The binder, a nanobody, covers a patch of a putative acetyltransferase from Bacillota made mainly of strands and the loops beside them. This surface mixes hydrophobic side chains, charged groups and a strand edge open to backbone hydrogen bonds.

Target sequence: MPKELELEISKLYIRGIKAEDWAESKEFRCGNGSMDNFLYMEAYEEHIYRHASTTLVFYEEELAAYFTLHRAPLKFQLGENEDEKVTQDALALARLAVSRKYQGKGLGTHILKEIIIRNAYIHNEIHIITDALYEKWKWYNEIGFVPLIEDEIDEENPSEVVFMALELLDGKLIVEFIDPY

Starting nanobody: QVQLVETGGGLVQAGGSLRLSCAASGRTFSDYNMAWFRQAPGTEREFVALIFRNGGTNYADSVKGRFVISRDNDKNMAYLQMNSLKSEDTAIYYCGALKIVVVRRGNLKLEIDYWGQGTQVTVSS

The structures, and every verdict on whether binding rises or falls, come from computation and have not been checked by experiment. Residues are numbered sequentially along each chain, not by an antibody scheme. Every change is in the binder, and each mutant is built on and compared with the baseline, the best design so far.

Q: Leu108, in CDR3, lies against the target's Leu74 and Phe76 and makes backbone hydrogen bonds with Lys75 and Gln77. What does Leu108Asp do?

A: The mutant is predicted to bind better and becomes the baseline. Asp108 gives up the hydrophobic contacts and the Lys75 bond, keeps the Gln77 bond, and forms a salt bridge with target Lys85. That pairing may help, but the binder also shifts, so the gain may have several sources.

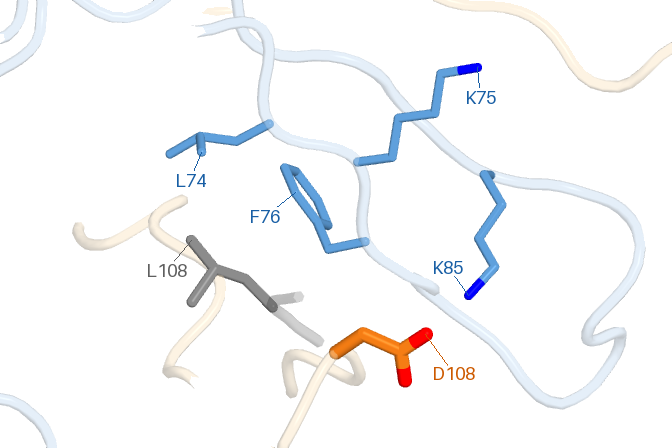
Leu108Asp near Leu74, Lys75, Phe76 and Lys85, with the old side chain gray, the new one orange and target residues blue. Each close-up shows one of several predicted models, with close polar atoms joined by dashes; only those that persist from model to model count as bonds in the text.

Q: Arg105, in CDR3, forms a salt bridge with target Asp131 and touches Phe163. How does Arg105Asn fare?

A: It is predicted to bind worse. Asn105 trades both contacts for a backbone hydrogen bond with target Leu148, and binder Asn54 loses its bond to the backbone of target Asn124. Any of these losses could contribute.

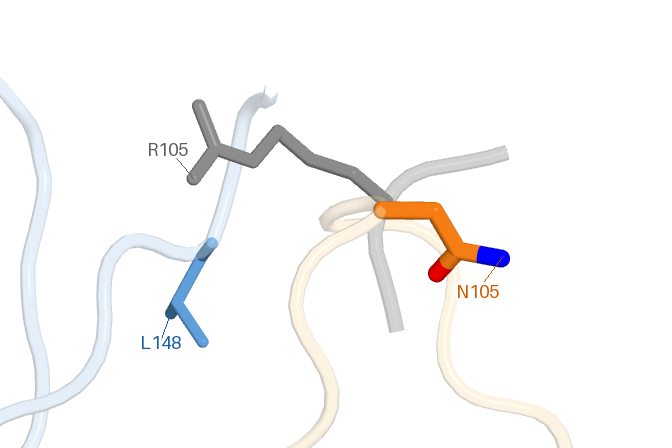
Arg105Asn beside target Leu148.

Q: What if Arg105Gly removes that same side chain entirely?

A: Predicted binding is about the same, and the baseline stays. Gly105 bonds to the backbone of target Pro147, and in a shifted pose CDR3 gains contacts with the target's His127, Val146 and Pro147. The salt bridge thus seems replaceable, and its loss alone cannot explain the asparagine result.

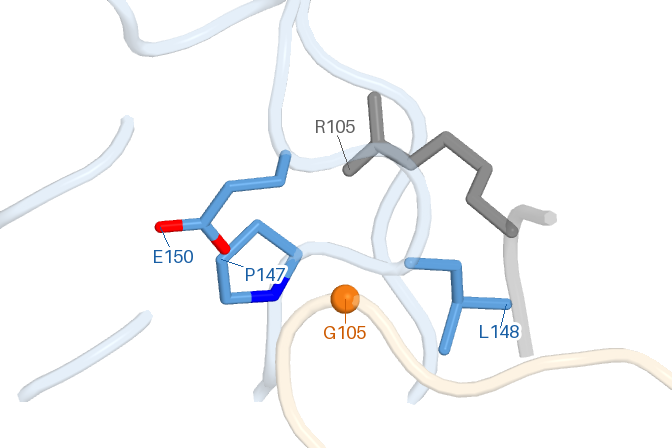
Arg105Gly with target Pro147, Leu148 and Glu150.

Q: Val101, in CDR3, only grazes the target's Phe76, Gln88, Ile126 and His127. What follows from Val101Ala?

A: This mutant is predicted to bind much worse. Ala101 just brushes target Val146, the pose moves, and CDR3 gains contacts near target Glu150 while CDR2 loses some at Asn124 and Ile126. Valine may support the loop's shape despite its light contact.

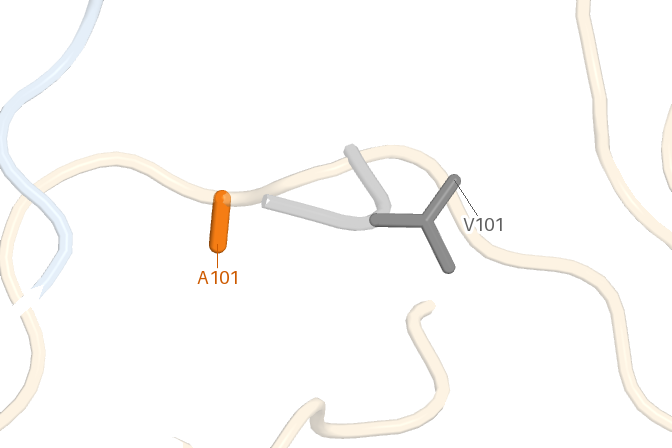
Val101Ala, with no target residue near enough to draw.

Q: Asn33, in CDR1, makes slight contact with target Ile126. What is the effect of Asn33Arg?

A: Binding is predicted to be far worse, and no reliable complex emerges. A long, charged side chain may not fit beside this hydrophobic residue.

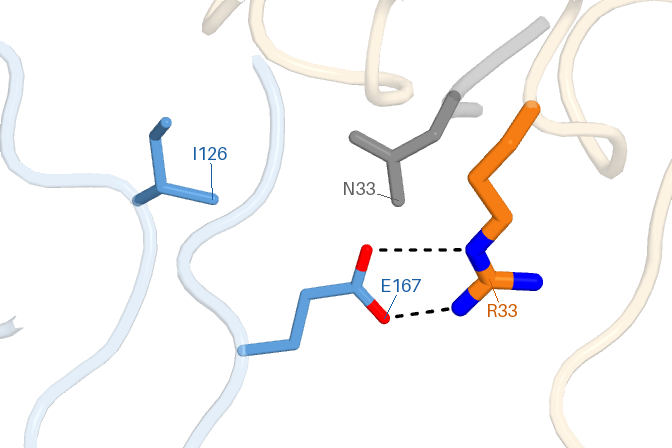
Asn33Arg near target Ile126 and Glu167.

Q: Ile100, in CDR3, sits at the edge of target Glu167. How does Ile100Ala compare?

A: It is predicted to bind worse. Ala100 keeps the same faint contact, so the local picture explains little. Elsewhere, binder Leu110 replaces Phe37 against target Leu78, and Asn54 loses its bond to target Asn124. Alanine may be too small to brace the loop.

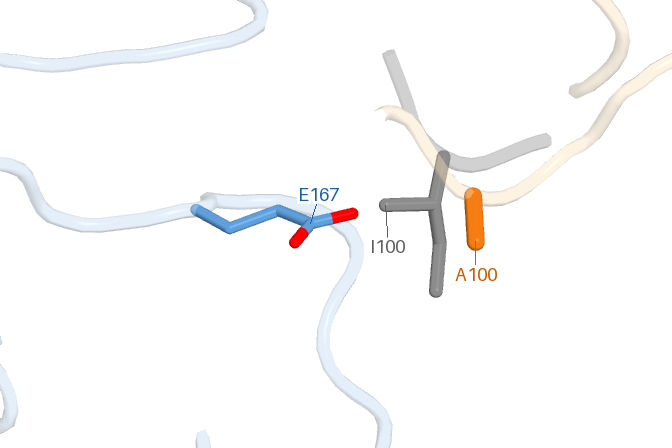
Ile100Ala beside target Glu167.

Q: Phe52, in CDR2, rests against the target's Gln88 and Ile126. What happens when Phe52Tyr adds a hydroxyl?

A: The mutant is predicted to bind much worse, with no trustworthy placement on the target. The site probably lacks room or a hydrogen-bond partner for the hydroxyl.

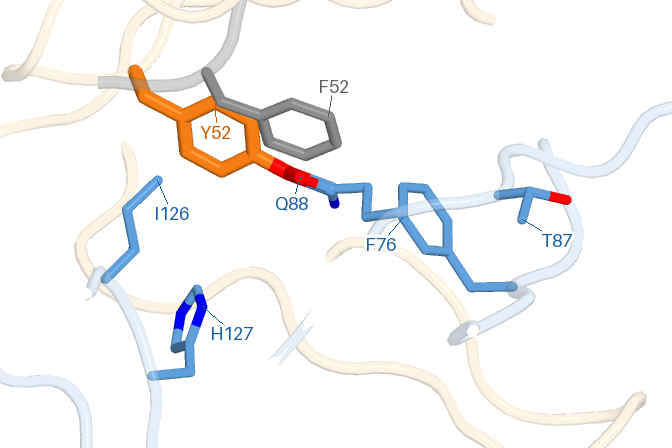
Phe52Tyr among target Phe76, Thr87, Gln88, Ile126 and His127.

Q: Leu110, in CDR3, touches target Phe76 and pairs its backbone with Gln77. What comes of Leu110Tyr?

A: Far worse binding is predicted, and the complex cannot be modelled with confidence. A large, rigid ring may crowd the target strand and upset the backbone pairing.

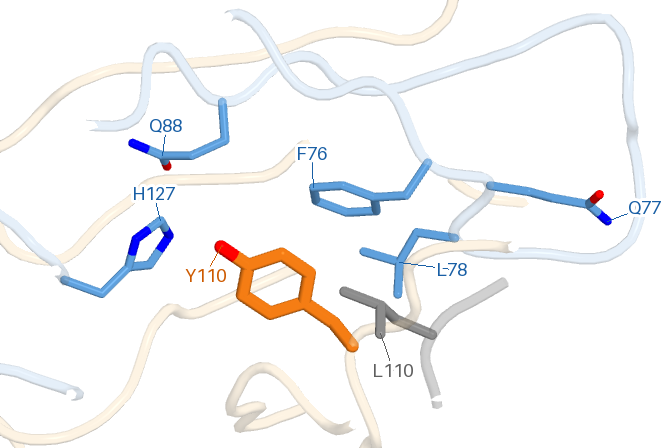
Leu110Tyr with target Phe76, Gln77, Leu78, Gln88 and His127.

Q: Ala35, in CDR1, lightly contacts target Leu78. How does Ala35Phe turn out?

A: It is predicted to bind far worse and finds no dependable pose. Phenylalanine matches leucine chemically, but there is probably too little space for it.

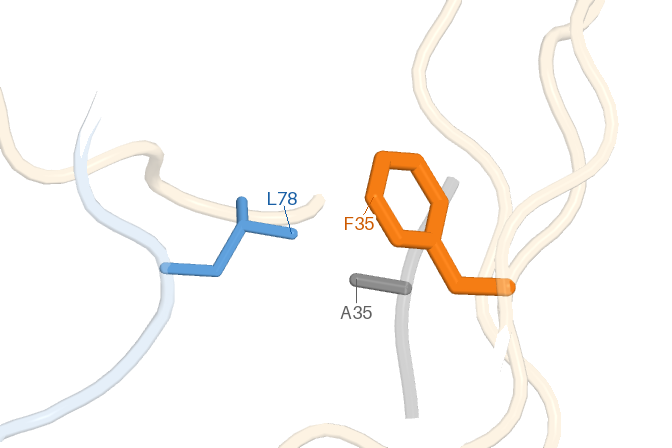
Ala35Phe beside target Leu78.

Q: In CDR3, Leu98 grazes target Leu78, Val103 touches Phe76, Arg104 bonds to the Leu148 backbone, and Arg105 meets Asp131 and Phe163. What do Leu98Ile, Val103Pro, Arg104Ile and Arg105Val do together?

A: Predicted binding hardly moves, and the changes are not kept. Ile98 and Pro103 preserve the old contacts, Ile104 has no steady partner, and Val105 lies against target Pro147 and Glu150. This stretch appears adaptable, although gains and losses could be cancelling.

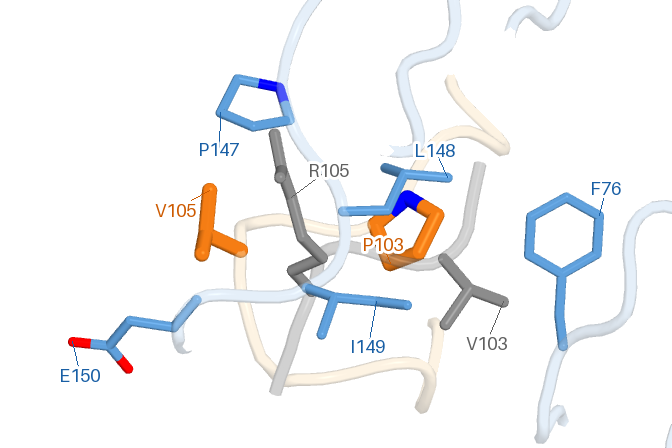
Arg105Val and Val103Pro with target Phe76, Pro147, Leu148, Ile149 and Glu150.

Q: Ile100 brushes target Glu167, Val103 touches Phe76, Arg104 bonds to the Leu148 backbone, and Asp108 engages Gln77 and Lys85. What about combining Ile100Val, Val103Ala, Arg104Leu and Asp108Leu?

A: The combination is predicted to bind better and becomes the baseline. In a shifted pose, Val100 meets target Phe76 and Glu167, while Ala103 and Leu104 make no lasting contact. The restored Leu108 covers target Leu74, Phe76 and Leu148, and binder Leu110 gains Leu78 and a backbone bond with Gly79.

Better hydrophobic packing may outweigh the lost salt bridges to target Lys85 and Asp131, but no single change can take the credit. Which residue suits position 108 seems to depend on the rest of the loop.

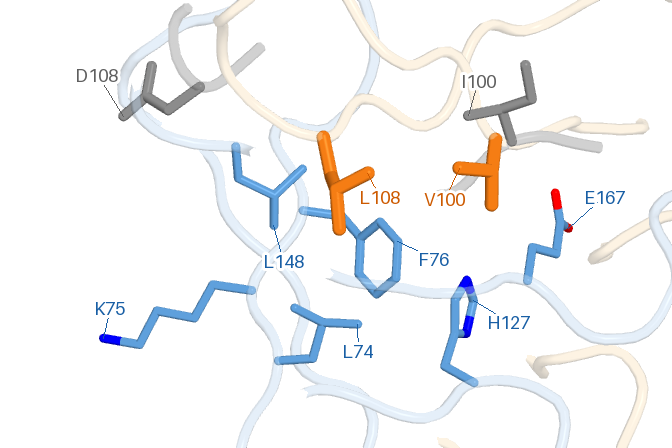
Asp108Leu and Ile100Val with target Leu74, Lys75, Phe76, His127, Leu148 and Glu167.

Q: Arg53, in CDR2, lies along the target's Ile126 and Leu169 and forms a salt bridge with Glu167. What does Arg53Ser do?

A: It is predicted to bind worse. Ser53 loses the salt bridge and scarcely reaches the hydrophobic pair. Arginine probably serves through both its charge and its long carbon chain.

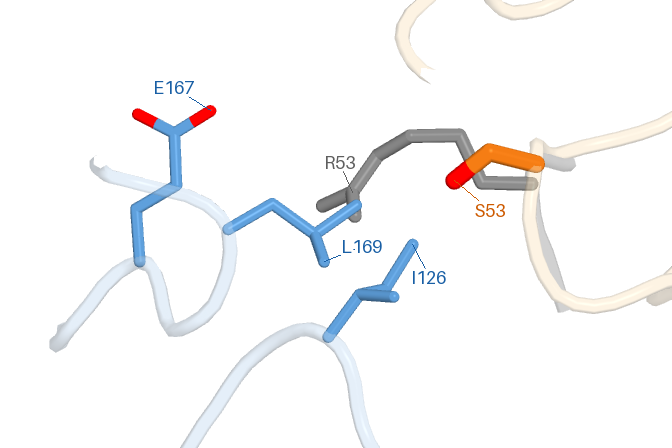
Arg53Ser near target Ile126, Glu167 and Leu169.

Q: Ser30, in CDR1, has no steady contact with the target. How does Ser30Gly fare?

A: The prediction is essentially unchanged, so serine stays. Gly30 only skims target Asp170, as might be expected at the rim of the interface.

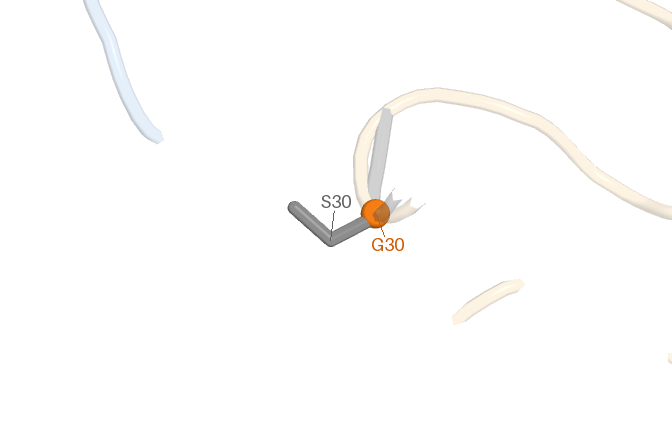
Ser30Gly, with no target residue close enough to show.

Q: Phe52 now contacts the target's Phe76, Thr87, Gln88 and Ile126. What follows from Phe52Ser?

A: The mutant is predicted to bind much worse, and its position on the target is uncertain. Serine probably leaves a gap. Together with the tyrosine result, this suggests a site closely matched to a nonpolar ring.

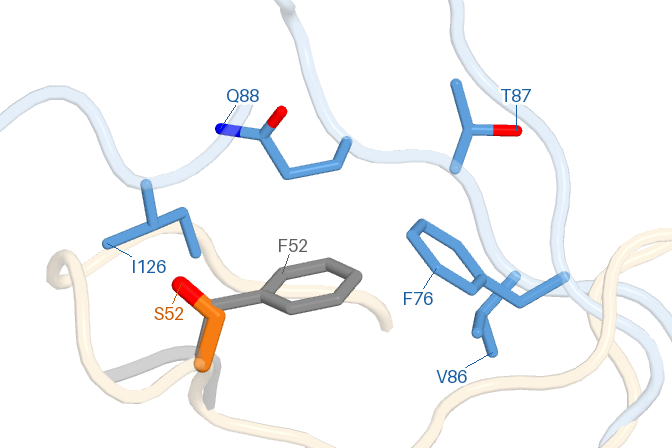
Phe52Ser among target Phe76, Val86, Thr87, Gln88 and Ile126.

Q: Leu108 covers the target's Leu74, Phe76 and Leu148 and bonds to the Gln77 backbone. What is the effect of Leu108Tyr?

A: Binding is predicted to be far worse. Tyr108 keeps those contacts and adds target His127 and Ala165, while binder Asn54 loses its packing against target Asn124. The contacts do not explain so large a drop, though the deeper ring may strain the fit or bury its hydroxyl.

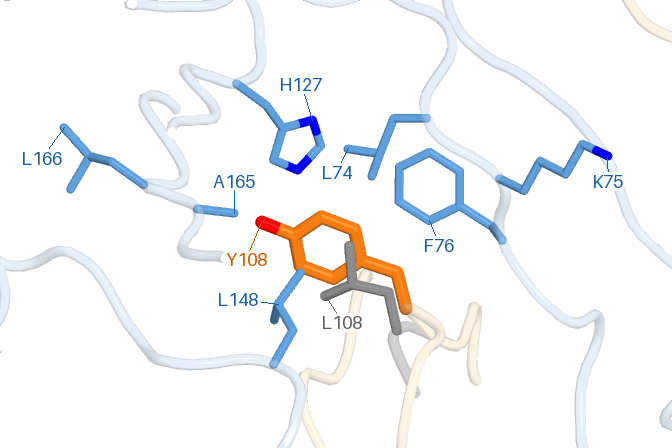
Leu108Tyr with target Leu74, Phe76, His127, Leu148 and Ala165.

Q: Its neighbor Asn107 makes no steady target contact. How does Asn107Tyr compare?

A: This mutant is predicted to bind better and becomes the baseline. Tyr107 lies against target Lys75 and Lys85, whose long side chains plausibly suit an aromatic face. Binder Leu108 regains its backbone bond with target Lys75 and Asn54 bonds to Gln88, although contacts with Thr87 are lost.

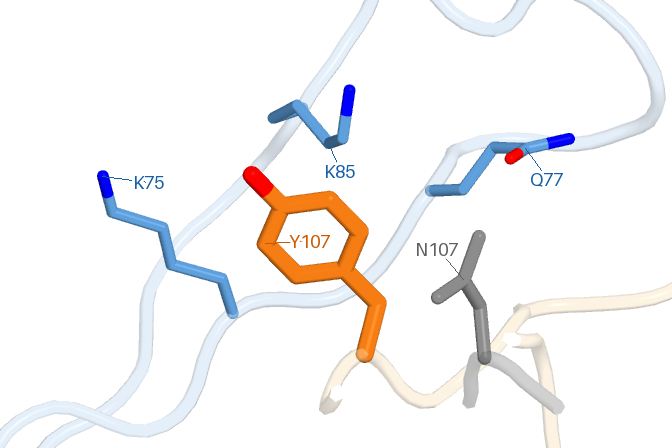
Asn107Tyr beside target Lys75, Gln77 and Lys85.

Q: Asp31, in CDR1, touches target Leu169 and sits near the like-charged Asp170. What comes of Asp31Thr?

A: It is predicted to bind about as well, and the baseline stands. Thr31 has no steady contact, so relief from repulsion may be offset by the lost packing.

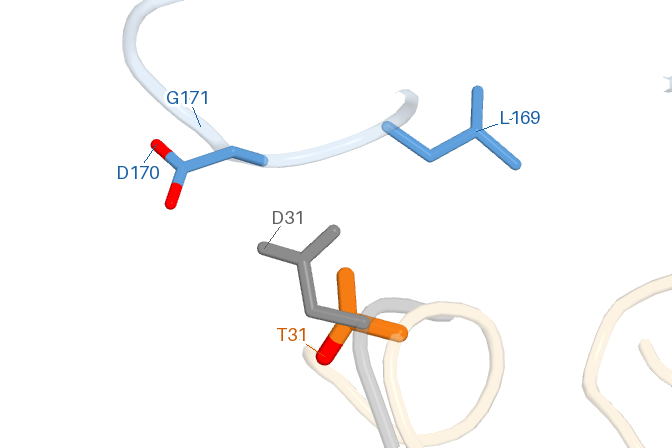
Asp31Thr near target Leu169, Asp170 and Gly171.

Q: Leu50, in CDR2, touches target Val86, and Leu98 grazes Leu78. Leu108 and Leu110 pair with the target backbone while covering Leu74, Phe76, Leu78 and Leu148. What do Leu50Arg, Leu98Phe, Leu108Pro and Leu110Gln do together?

A: The mutant is predicted to bind much worse, with no credible complex. Proline cannot donate a backbone hydrogen bond, arginine and glutamine bring polar groups to hydrophobic sites, and phenylalanine adds bulk. Their individual effects cannot be separated.

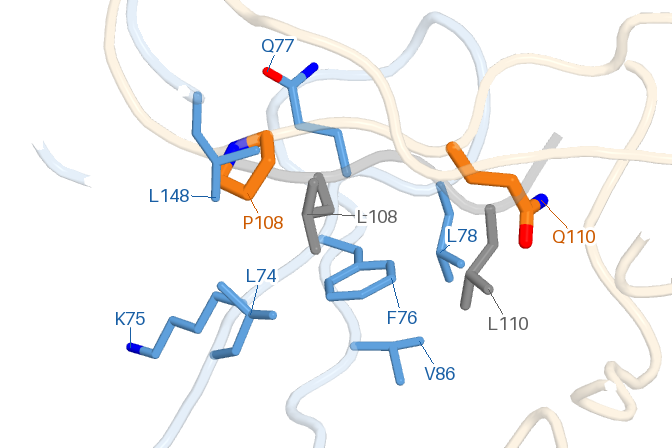
Leu108Pro and Leu110Gln along target Leu74 to Leu78, with Val86 and Leu148.

The best design overall is the Asn107Tyr mutant, which also carries Ile100Val, Val103Ala and Arg104Leu, with position 108 back at leucine. It has a confidently modelled interface and is predicted to bind far better than the starting nanobody.

Final sequence: QVQLVETGGGLVQAGGSLRLSCAASGRTFSDYNMAWFRQAPGTEREFVALIFRNGGTNYADSVKGRFVISRDNDKNMAYLQMNSLKSEDTAIYYCGALKVVVALRGYLKLEIDYWGQGTQVTVSS

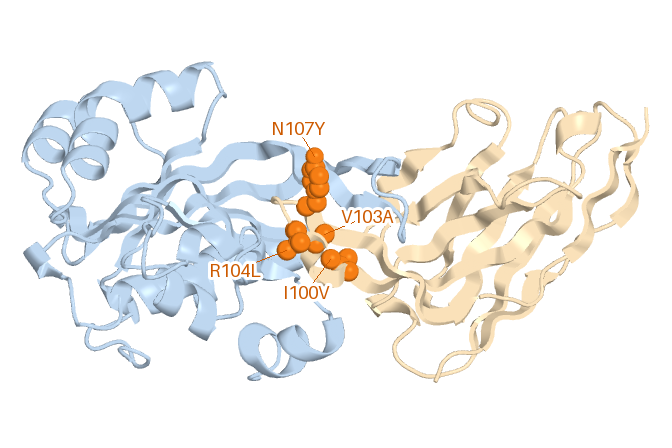
The final complex, with the target pale blue, the binder pale orange and side chains that differ from the start as orange spheres.

For this target, the predictions favor a CDR3 whose residues 108 and 110 pair with the target backbone at Lys75, Gln77 and Gly79. In the final loop both are leucines, covering the target's Leu74, Phe76, Leu78 and Leu148. The predictions also favor an aromatic at binder position 107 against target Lys75 and Lys85, branched hydrophobic residues at 100 and 101, phenylalanine at 52 against target Phe76, Gln88 and Ile126, and arginine at 53 opposite target Glu167.

Binder positions 30, 31 and 103 to 105 look more tolerant, apart from asparagine at 105. The predictions argue against bulky residues at 33 and 35, tyrosine at 52, 108 or 110, and shrinking the side chains at 52, 53 or 101, or 100 as far as alanine.